A tryptophan in a loop marked the site addressed here on peptide-methionine (R)-S-oxide reductase from Alphaproteobacteria. The binder was a nanobody, and both chains were numbered sequentially. All structures and binding outcomes below came from computation, not measurement.

Target sequence: MNKNLTPEQKHILHEKGTEPSGSSPLNYEKRKGDYYCVGCGTKLFESNRKYESGTGWPSFFEELPNVFETKIDNSIGSPRTEYHCKKCGGHHGHIFDDGPKPTGKRYCNNGLCLVFVAKK

Starting nanobody: DVQLQESGGGSVQAGGSLTLSCTASGLVSYIATMGWYRQAPGKERELIATILYNGRTEYKDSVQGRFIITRDNTGDNTKSTVTLQMNRLKPEDTAVYYCNTRWGPPGRETWGQGTRVTVSS

The predicted pose of the binder on its target:
Amino acid sequence: MNKNLTPEQKHILHEKGTEPSGSSPLNYEKRKGDYYCVGCGTKLFESNRKYESGTGWPSFFEELPNVFETKIDNSIGSPRTEYHCKKCGGHHGHIFDDGPKPTGKRYCNNGLCLVFVAKK
Amino acid sequence: DVQLQESGGGSVQAGGSLTLSCTASGLVSYIATMGWYRQAPGKERELIATILYNGRTEYKDSVQGRFIITRDNTGDNTKSTVTLQMNRLKPEDTAVYYCNTRWGPPGRETWGQGTRVTVSS
């Protein structure tokens, strides 16, 4: 487990926080590469599954297999599907059904929860 | 939470112009989009103009080239104001116009009170 998390990263991972819209430099990240959990280093997403959703949070239409667990989140008065890292339990964000083909899903991730490693 | 305050609207002759304003306050750093919907009598509410977190704008075809959405970011980090300049108005633009924002955590939505626009022939 990463022992060097910032207070902001701990707030999101452990207390289900949300970063401000547009605040993550990962909103603008276009390079080929992979996205890892900042809490435990699990590889979560590949760049070819990332897309621009217009929301201001890093967005993916598909996860790697078996890397997340989900639960229903009723905190905003209607149910949302929360997802968190299976290995460390750290909160990452919410899944929506407004994403692009082929999955129709949008994984809306806090960028503070991710470490990007570029290829080549 | 995000709160919206609308202003502008009113009556105008066809060919005229009006400006609507929408000021967001509260958790404004969490705003993903701001924009306007309109609802004419007997019609469904329709999205007509949107401005995204990165400044990109999107318009419904029926208003493209006539309506201009802009965001005023001068000076005040506690508020975000969006303006809809409506030019060359037609009677079919007569509707109640609603400011809308989608904000964080993703999935939250706030509506303005609605502003009547009447365009007479």
């Amino acid at each position: 487990m990463n022992k060097n998390l910032t207070p902001e990263q701990k707030h999101i991972l452990h207390e289900k926080g949300t970063e401000p819209s547009g605040s993550s430099p990962l909103n603008y990240e276009k390079r080929k590469g992979d996205y890892y959990c900042v809490g435990c280093g699990t590889k979560l997403f590949e760049s070819n599954r990332k897309y621009e959703s217009g929301t201001g949070w890093p967005s993916f239409f598909e996860e790697l297999p078996n890397v997340f667990e989900t639960k229903i989140d009723n905190s905003i008065g209607s149910p949302r599907t929360e997802y968190h890292c299976k290995k460390c339990g750290g909160h990452h964000g919410h899944i929506f059904d407004d994403g692009p083909k082929p999955t129709g899903k949008r994984y809306c991730n806090n960028g503070l929860c991710l470490v990007f490693v570029a290829k080549k | 939470d995000v709160q919206l305050q609308e202003s502008g609207g009113g009556s105008v002759q066809a060919g005229g112009s009006l400006t609507l304003s929408c000021t967001a306050s509260g958790l404004v750093s969490y705003i993903a989009t701001m924009g306007w919907y309109r609802q004419a009598p007997g019609k469904e509410r329709e999205l007509i103009a949107t401005i995204l977190y990165n400044g990109r704008t999107e318009y419904k075809d029926s208003v493209q080239g006539r309506f201009i959405i802009t965001r005023d970011n001068t000076g005040d980090n506690t508020k975000s104001t969006v303006t809809l300049q409506m030019n060359r108005l037609k009677p079919e633009d007569t509707a109640v116009y609603y400011c809308n924002t989608r904000w964080g955590p993703p999935g939250r939505e706030t509506w303005g009170q609605g502003t009547r626009v009447t365009v007479s022939s």

That tryptophan, Trp57, ended a target loop running from Glu52, and the site also took in the Thr18–Gly22 loop and the strand residues Arg80 and Phe96. Each mutant was compared with the parent sequence, meaning the best design up to that point.

## Mutant 1: P105W

The binder's Pro105, in CDR3, rested against the target's Thr18. P105W was predicted to underperform the parent sequence by a wide margin. The mutant could not be placed reliably, perhaps because tryptophan added bulk while removing proline's restraint on the loop.

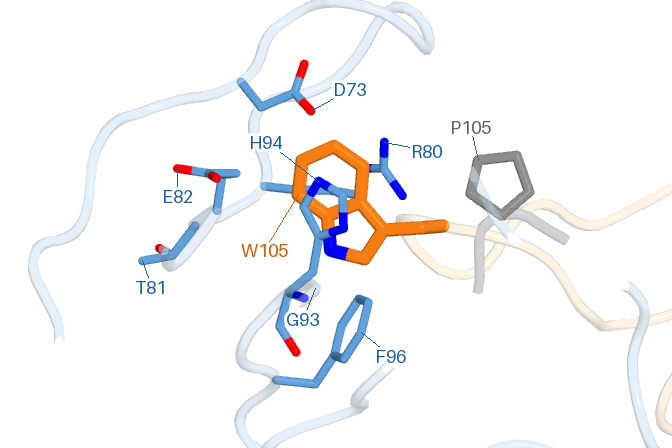
P105W overlaid on the parent's pose near the target's Arg80, His94 and Phe96, with the old side chain gray, the new one orange and target residues blue. Dashes in these pictures mark polar contacts in a single prediction; the text counts only contacts that most of the models share.

## Mutant 2: G104I

Gly104 in CDR3 only grazed the target's Trp57. The G104I change sharply decreased predicted affinity. No dependable complex emerged, and the loop may have needed glycine's small size or its backbone freedom.

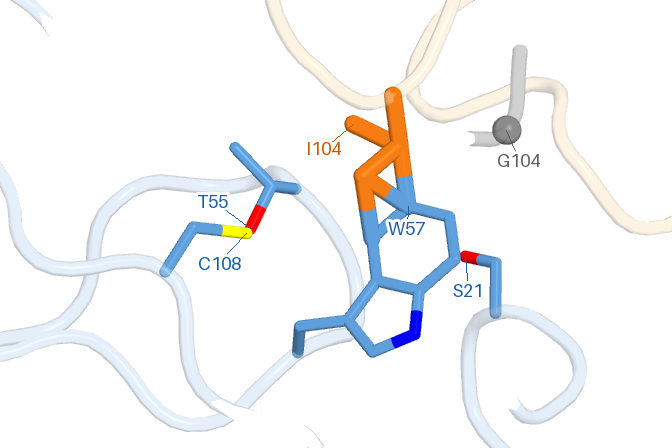
G104I with the target's Ser21, Thr55, Trp57 and Cys108.

## Mutant 3: Y53L

Tyr53 in CDR2 lay against the target's Gly22, Tyr28, Glu52 and Gly54–Gly56, and hydrogen-bonded to Glu52. For Y53L, the model expected binding to fall. The pose became uncertain. Leucine offered neither a hydroxyl nor a flat ring to lay over this glycine-rich surface.

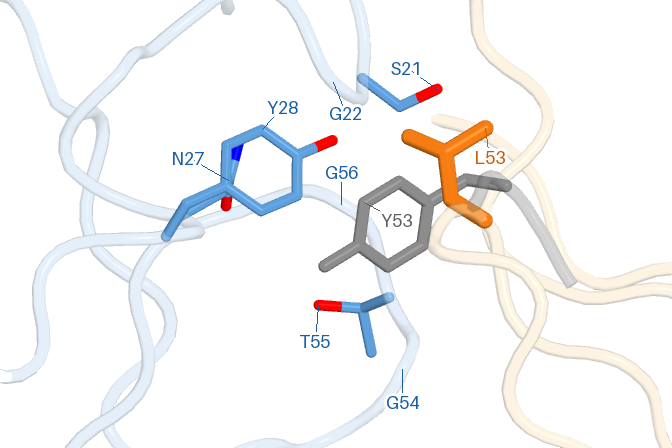
Y53L with the target's Gly22, Tyr28 and Gly54–Gly56.

## Mutant 4: Y30W

Tyr30 in CDR1 hydrogen-bonded to the backbone of the target's Thr18 and leaned on Glu19 and Pro20. Y30W ranked below the parent sequence in predicted binding. Its placement was unreliable, possibly because the larger indole could not put its hydrogen-bond donor where the hydroxyl had been.

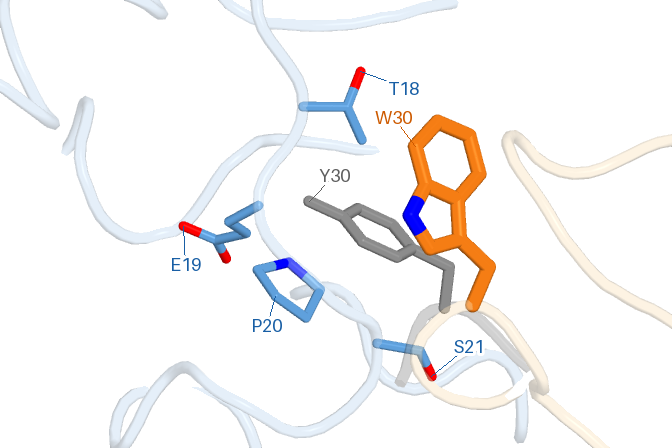
Y30W with the target's Thr18–Ser21.

## Mutant 5: L52F

Leu52 in CDR2 made only glancing contact with the target's Gly54. The L52F change increased the binder's predicted affinity and entered the parent sequence. Phe52 settled against Gly54. Glycine leaves its backbone exposed, which probably suited a flat ring with more reach than leucine.

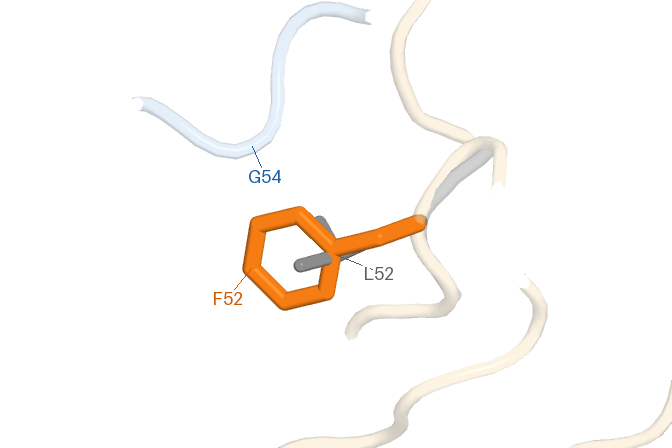
L52F with the target's Gly54.

## Mutant 6: Y30P

In the new parent, the binder's Tyr30 covered the target's Thr18–Pro20 and still bonded to the Thr18 backbone. For Y30P, binding was expected to fall steeply. The model found no convincing arrangement. Proline lacked both the ring surface and the donor, and may also have distorted CDR1.

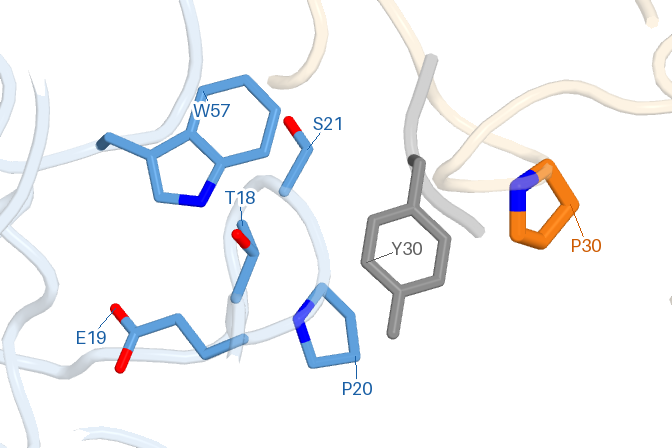
Y30P overlaid on the parent's pose, with the target's Thr18–Ser21 and Trp57.

## Mutant 7: Y30F

Y30F removed only the hydroxyl from the same binder tyrosine, its link to the target's Thr18 backbone. The mutant was predicted to fall far short of the parent sequence. Even with the ring retained, the pose was uncertain, suggesting that the hydrogen bond helped fix CDR1 in place.

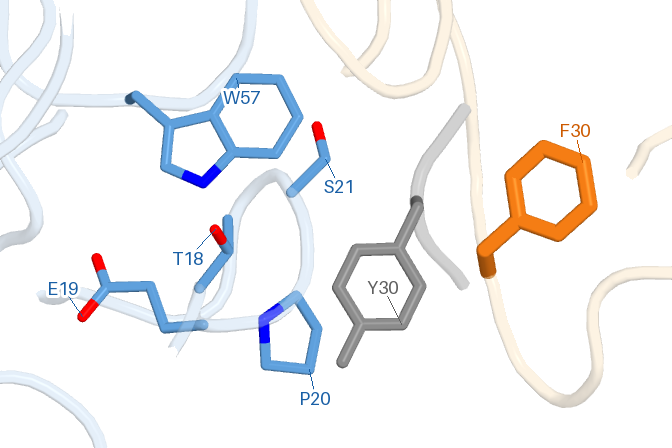
Y30F overlaid on the parent's pose, with the target's Thr18–Ser21 and Trp57.

## Mutant 8: Y53T

The binder's Tyr53 now touched the target's Asn27 alongside its earlier partners, including Glu52. The Y53T change greatly decreased modelled affinity. No trustworthy pose resulted. Threonine kept a hydroxyl, but was probably too short to reach Glu52 or cover the surrounding loops.

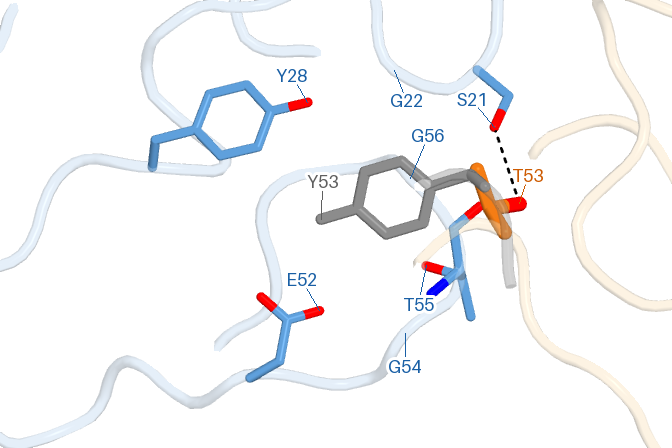
Y53T with the target's Gly22, Tyr28, Glu52 and Gly54–Gly56.

## Mutant 9: A32S

Ala32 in CDR1 sat against the target's Thr55. For A32S, the model expected binding to rise, and the change was carried forward with L52F. Ser32 kept that contact, hydrogen-bonded to the Thr55 backbone and reached Trp57, although the binder's Tyr30 stopped packing against Thr18. The hydroxyl likely satisfied a backbone polar group while adding little bulk.

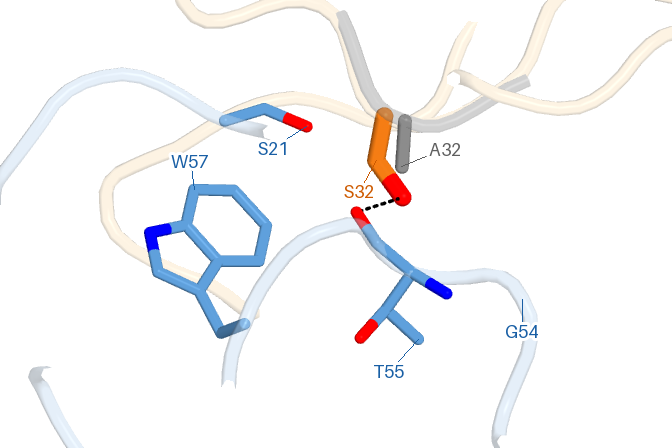
A32S with the target's Ser21, Gly54, Thr55 and Trp57.

## Mutant 10: S32N

S32N replaced the binder's new serine, which bonded to the target's Thr55 backbone and touched Trp57. The mutant was predicted to underperform the parent sequence badly. Its position on the target was unresolved. Asparagine can also donate hydrogen bonds, but its longer side chain may not have fitted.

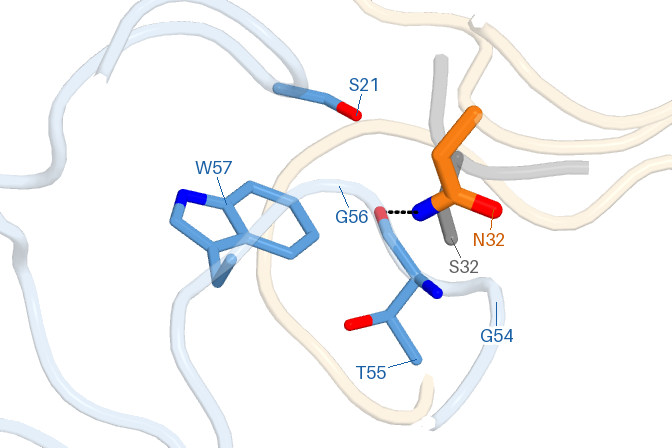
S32N with the target's Ser21 and Gly54–Trp57.

## Mutant 11: W103F

Trp103 in CDR3 just brushed the target's Trp57. The W103F change cut predicted affinity heavily. The complex could not be modelled with confidence. So light a contact did not explain the loss, and the tryptophan may instead have supported the shape of CDR3.

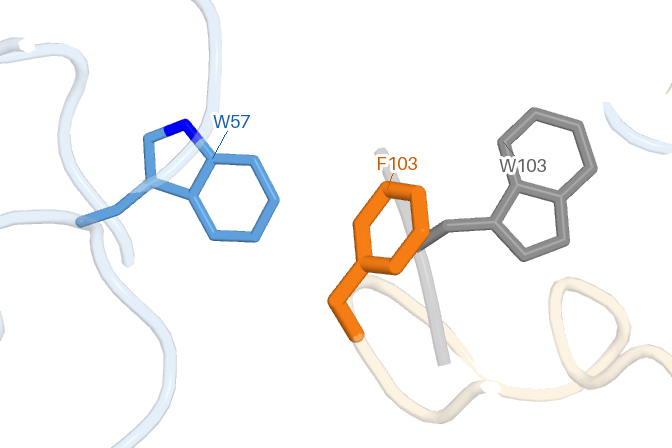
W103F overlaid on the parent's pose, with the target's Trp57.

## Mutant 12: Y53S

The binder's Tyr53 still spanned the target's Gly22, Asn27, Tyr28 and Gly54–Gly56 while bonding to Glu52. For Y53S, the model expected a large fall in binding. Ser53 made only a main-chain hydrogen bond with Gly54. As with threonine, a hydroxyl without the ring's reach and surface seemed insufficient.

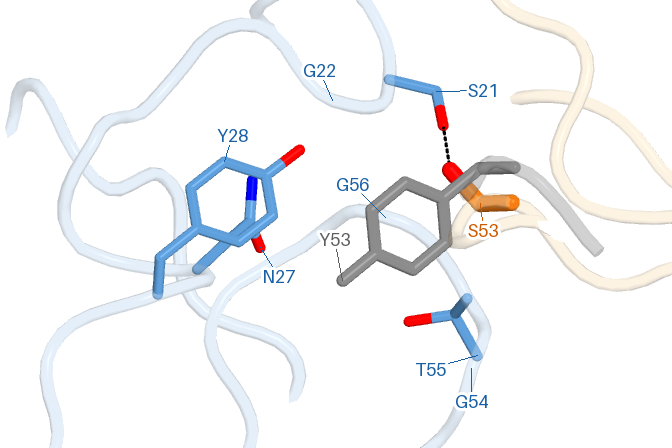
Y53S with the target's Gly22, Asn27, Tyr28 and Gly54–Gly56.

## Mutant 13: F52W

The binder's Phe52 lay on the target's Gly54. With F52W, predicted binding was weaker than for the parent sequence. Trp52 kept that contact, but neighbouring Tyr53 lost the target's Asn27 and Glu52, including its hydrogen bond. Tyr53 instead touched Ser21 and bonded to Gly54 through the backbone, while the binder's Ser29 gained a bond to Ser21. The larger ring apparently displaced Tyr53, at a cost these gains did not repay.

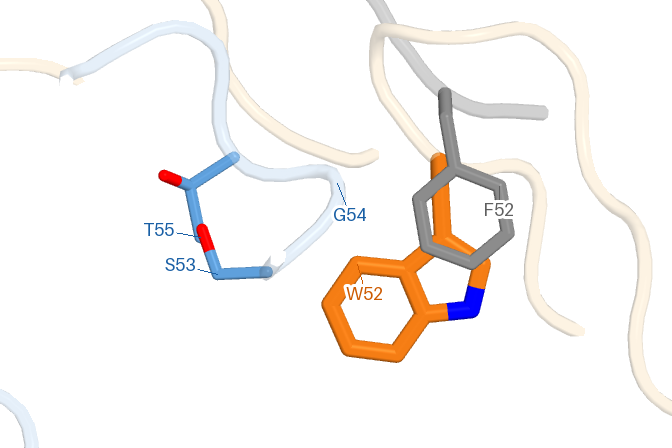
F52W with the target's Ser53, Gly54 and Thr55.

## Mutant 14: R108N

Arg108 in CDR3 rested on the target's Ile76. The R108N change left predicted affinity essentially unaltered and was not kept. Asn108 also touched Ile76, and the binder's Pro105 regained contact with Thr18. Arginine's charge and length seemed to matter little here.

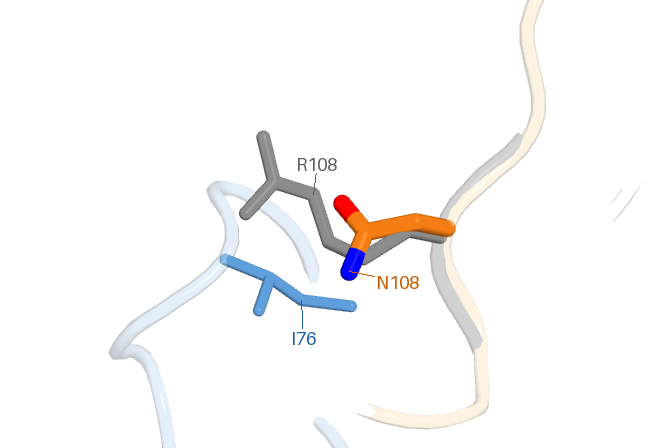
R108N with the target's Ile76.

## Mutant 15: G107E

Gly107 in CDR3 lightly touched the target's Ile76, Arg80 and Phe96. For G107E, binding was expected to drop substantially. Glu107 landed near the target's Asp98, where like charges probably repelled. The binder's Pro106 lost its backbone bond to Arg80, and both it and Ser32 left Trp57. Added contacts from the binder's Tyr30 and Pro105 evidently did not compensate.

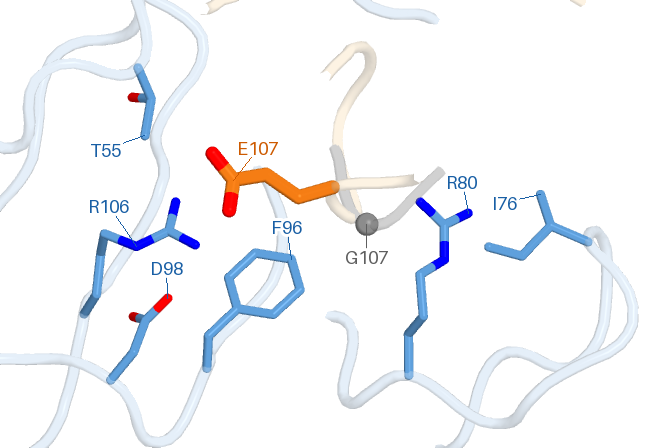
G107E with the target's Ile76, Arg80, Phe96 and Asp98.

## Mutant 16: P106D

Pro106 in CDR3 contacted the target's Thr18, Trp57, Phe96 and Cys108, and its backbone hydrogen-bonded to Arg80. P106D was predicted to outperform the parent sequence and was adopted. Asp106 lay against just Arg80 and Phe96. Elsewhere, the binder's Tyr30 gained packing with Thr18 and Trp57, and Asn54 met Tyr28, while Ser32 left Trp57 and Arg108 left Ile76. A negative charge beside Arg80 may have helped, although no salt bridge was identified and the wider rearrangement could also have contributed.

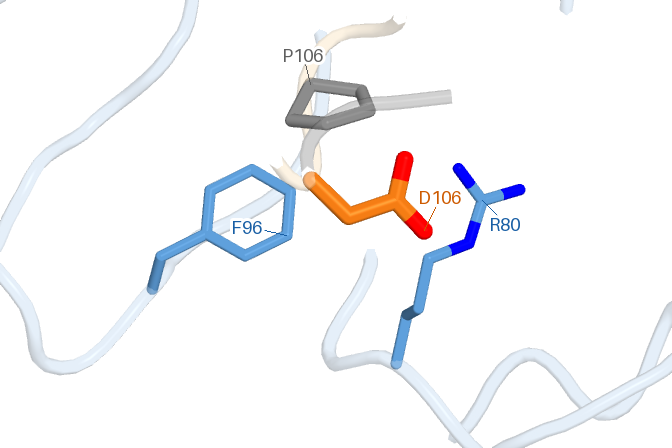
P106D with the target's Arg80 and Phe96, the old binder overlaid on the new pose.

## Mutant 17: S32N

S32N was retested in the parent carrying Asp106, where the binder's Ser32 touched the target's Thr55 and bonded to its backbone. The change again greatly decreased predicted affinity. Asn32 still touched Thr55 but lacked the hydrogen bond, consistent with a space better suited to serine's short reach.

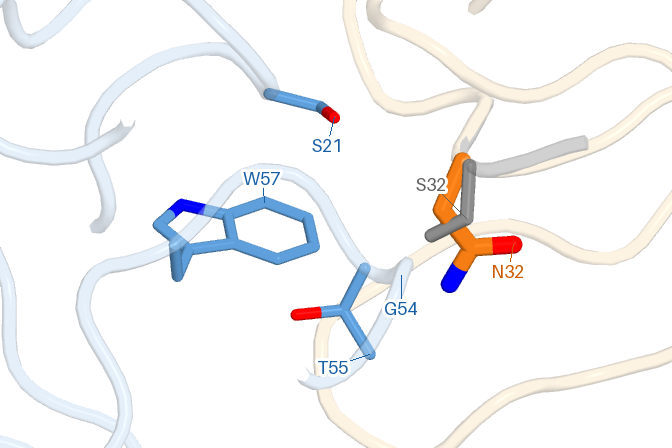
S32N with the target's Ser21, Gly54, Thr55 and Trp57.

## What the predictions favored

The best design carried A32S+L52F+P106D. It was predicted to bind far better than the starting nanobody, and its interface was modelled with confidence.

Final sequence: DVQLQESGGGSVQAGGSLTLSCTASGLVSYISTMGWYRQAPGKERELIATIFYNGRTEYKDSVQGRFIITRDNTGDNTKSTVTLQMNRLKPEDTAVYYCNTRWGPDGRETWGQGTRVTVSS

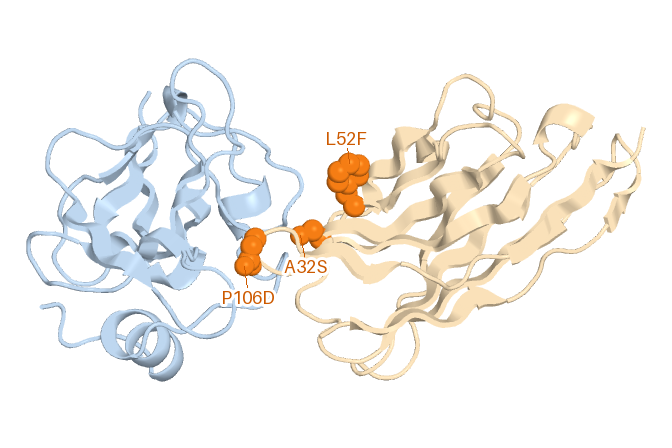
The final complex, with the target pale blue, the binder pale orange and side chains that differ from the start shown as orange spheres.

The predictions favored a binder that met the target's exposed loop backbone with flat rings and well-placed hydroxyls. In CDR1, that meant Tyr30 bonding to the target's Thr18 backbone and a small donor, Ser32, bonding to that of Thr55, while the main chain of Ser29 and Ile31 held the target's Ser21. In CDR2, it meant Phe52 over the target's Gly54 and Tyr53 spanning the loops to bond with Glu52.

In CDR3, aspartate was preferred at position 106, beside the target's Arg80 and Phe96. The binder's Pro105 finished against the target's Thr18, Trp57 and Phe96, with a backbone bond to the target's Arg106. Binder position 108 accepted either arginine or asparagine.

The predictions argued against replacing Tyr30 or Tyr53, and against oversized side chains such as asparagine at 32 or tryptophan at 52 and 105. They also favored keeping Trp103, Gly104 and Gly107 despite their light contacts, and keeping negative charge away from the target's Asp98.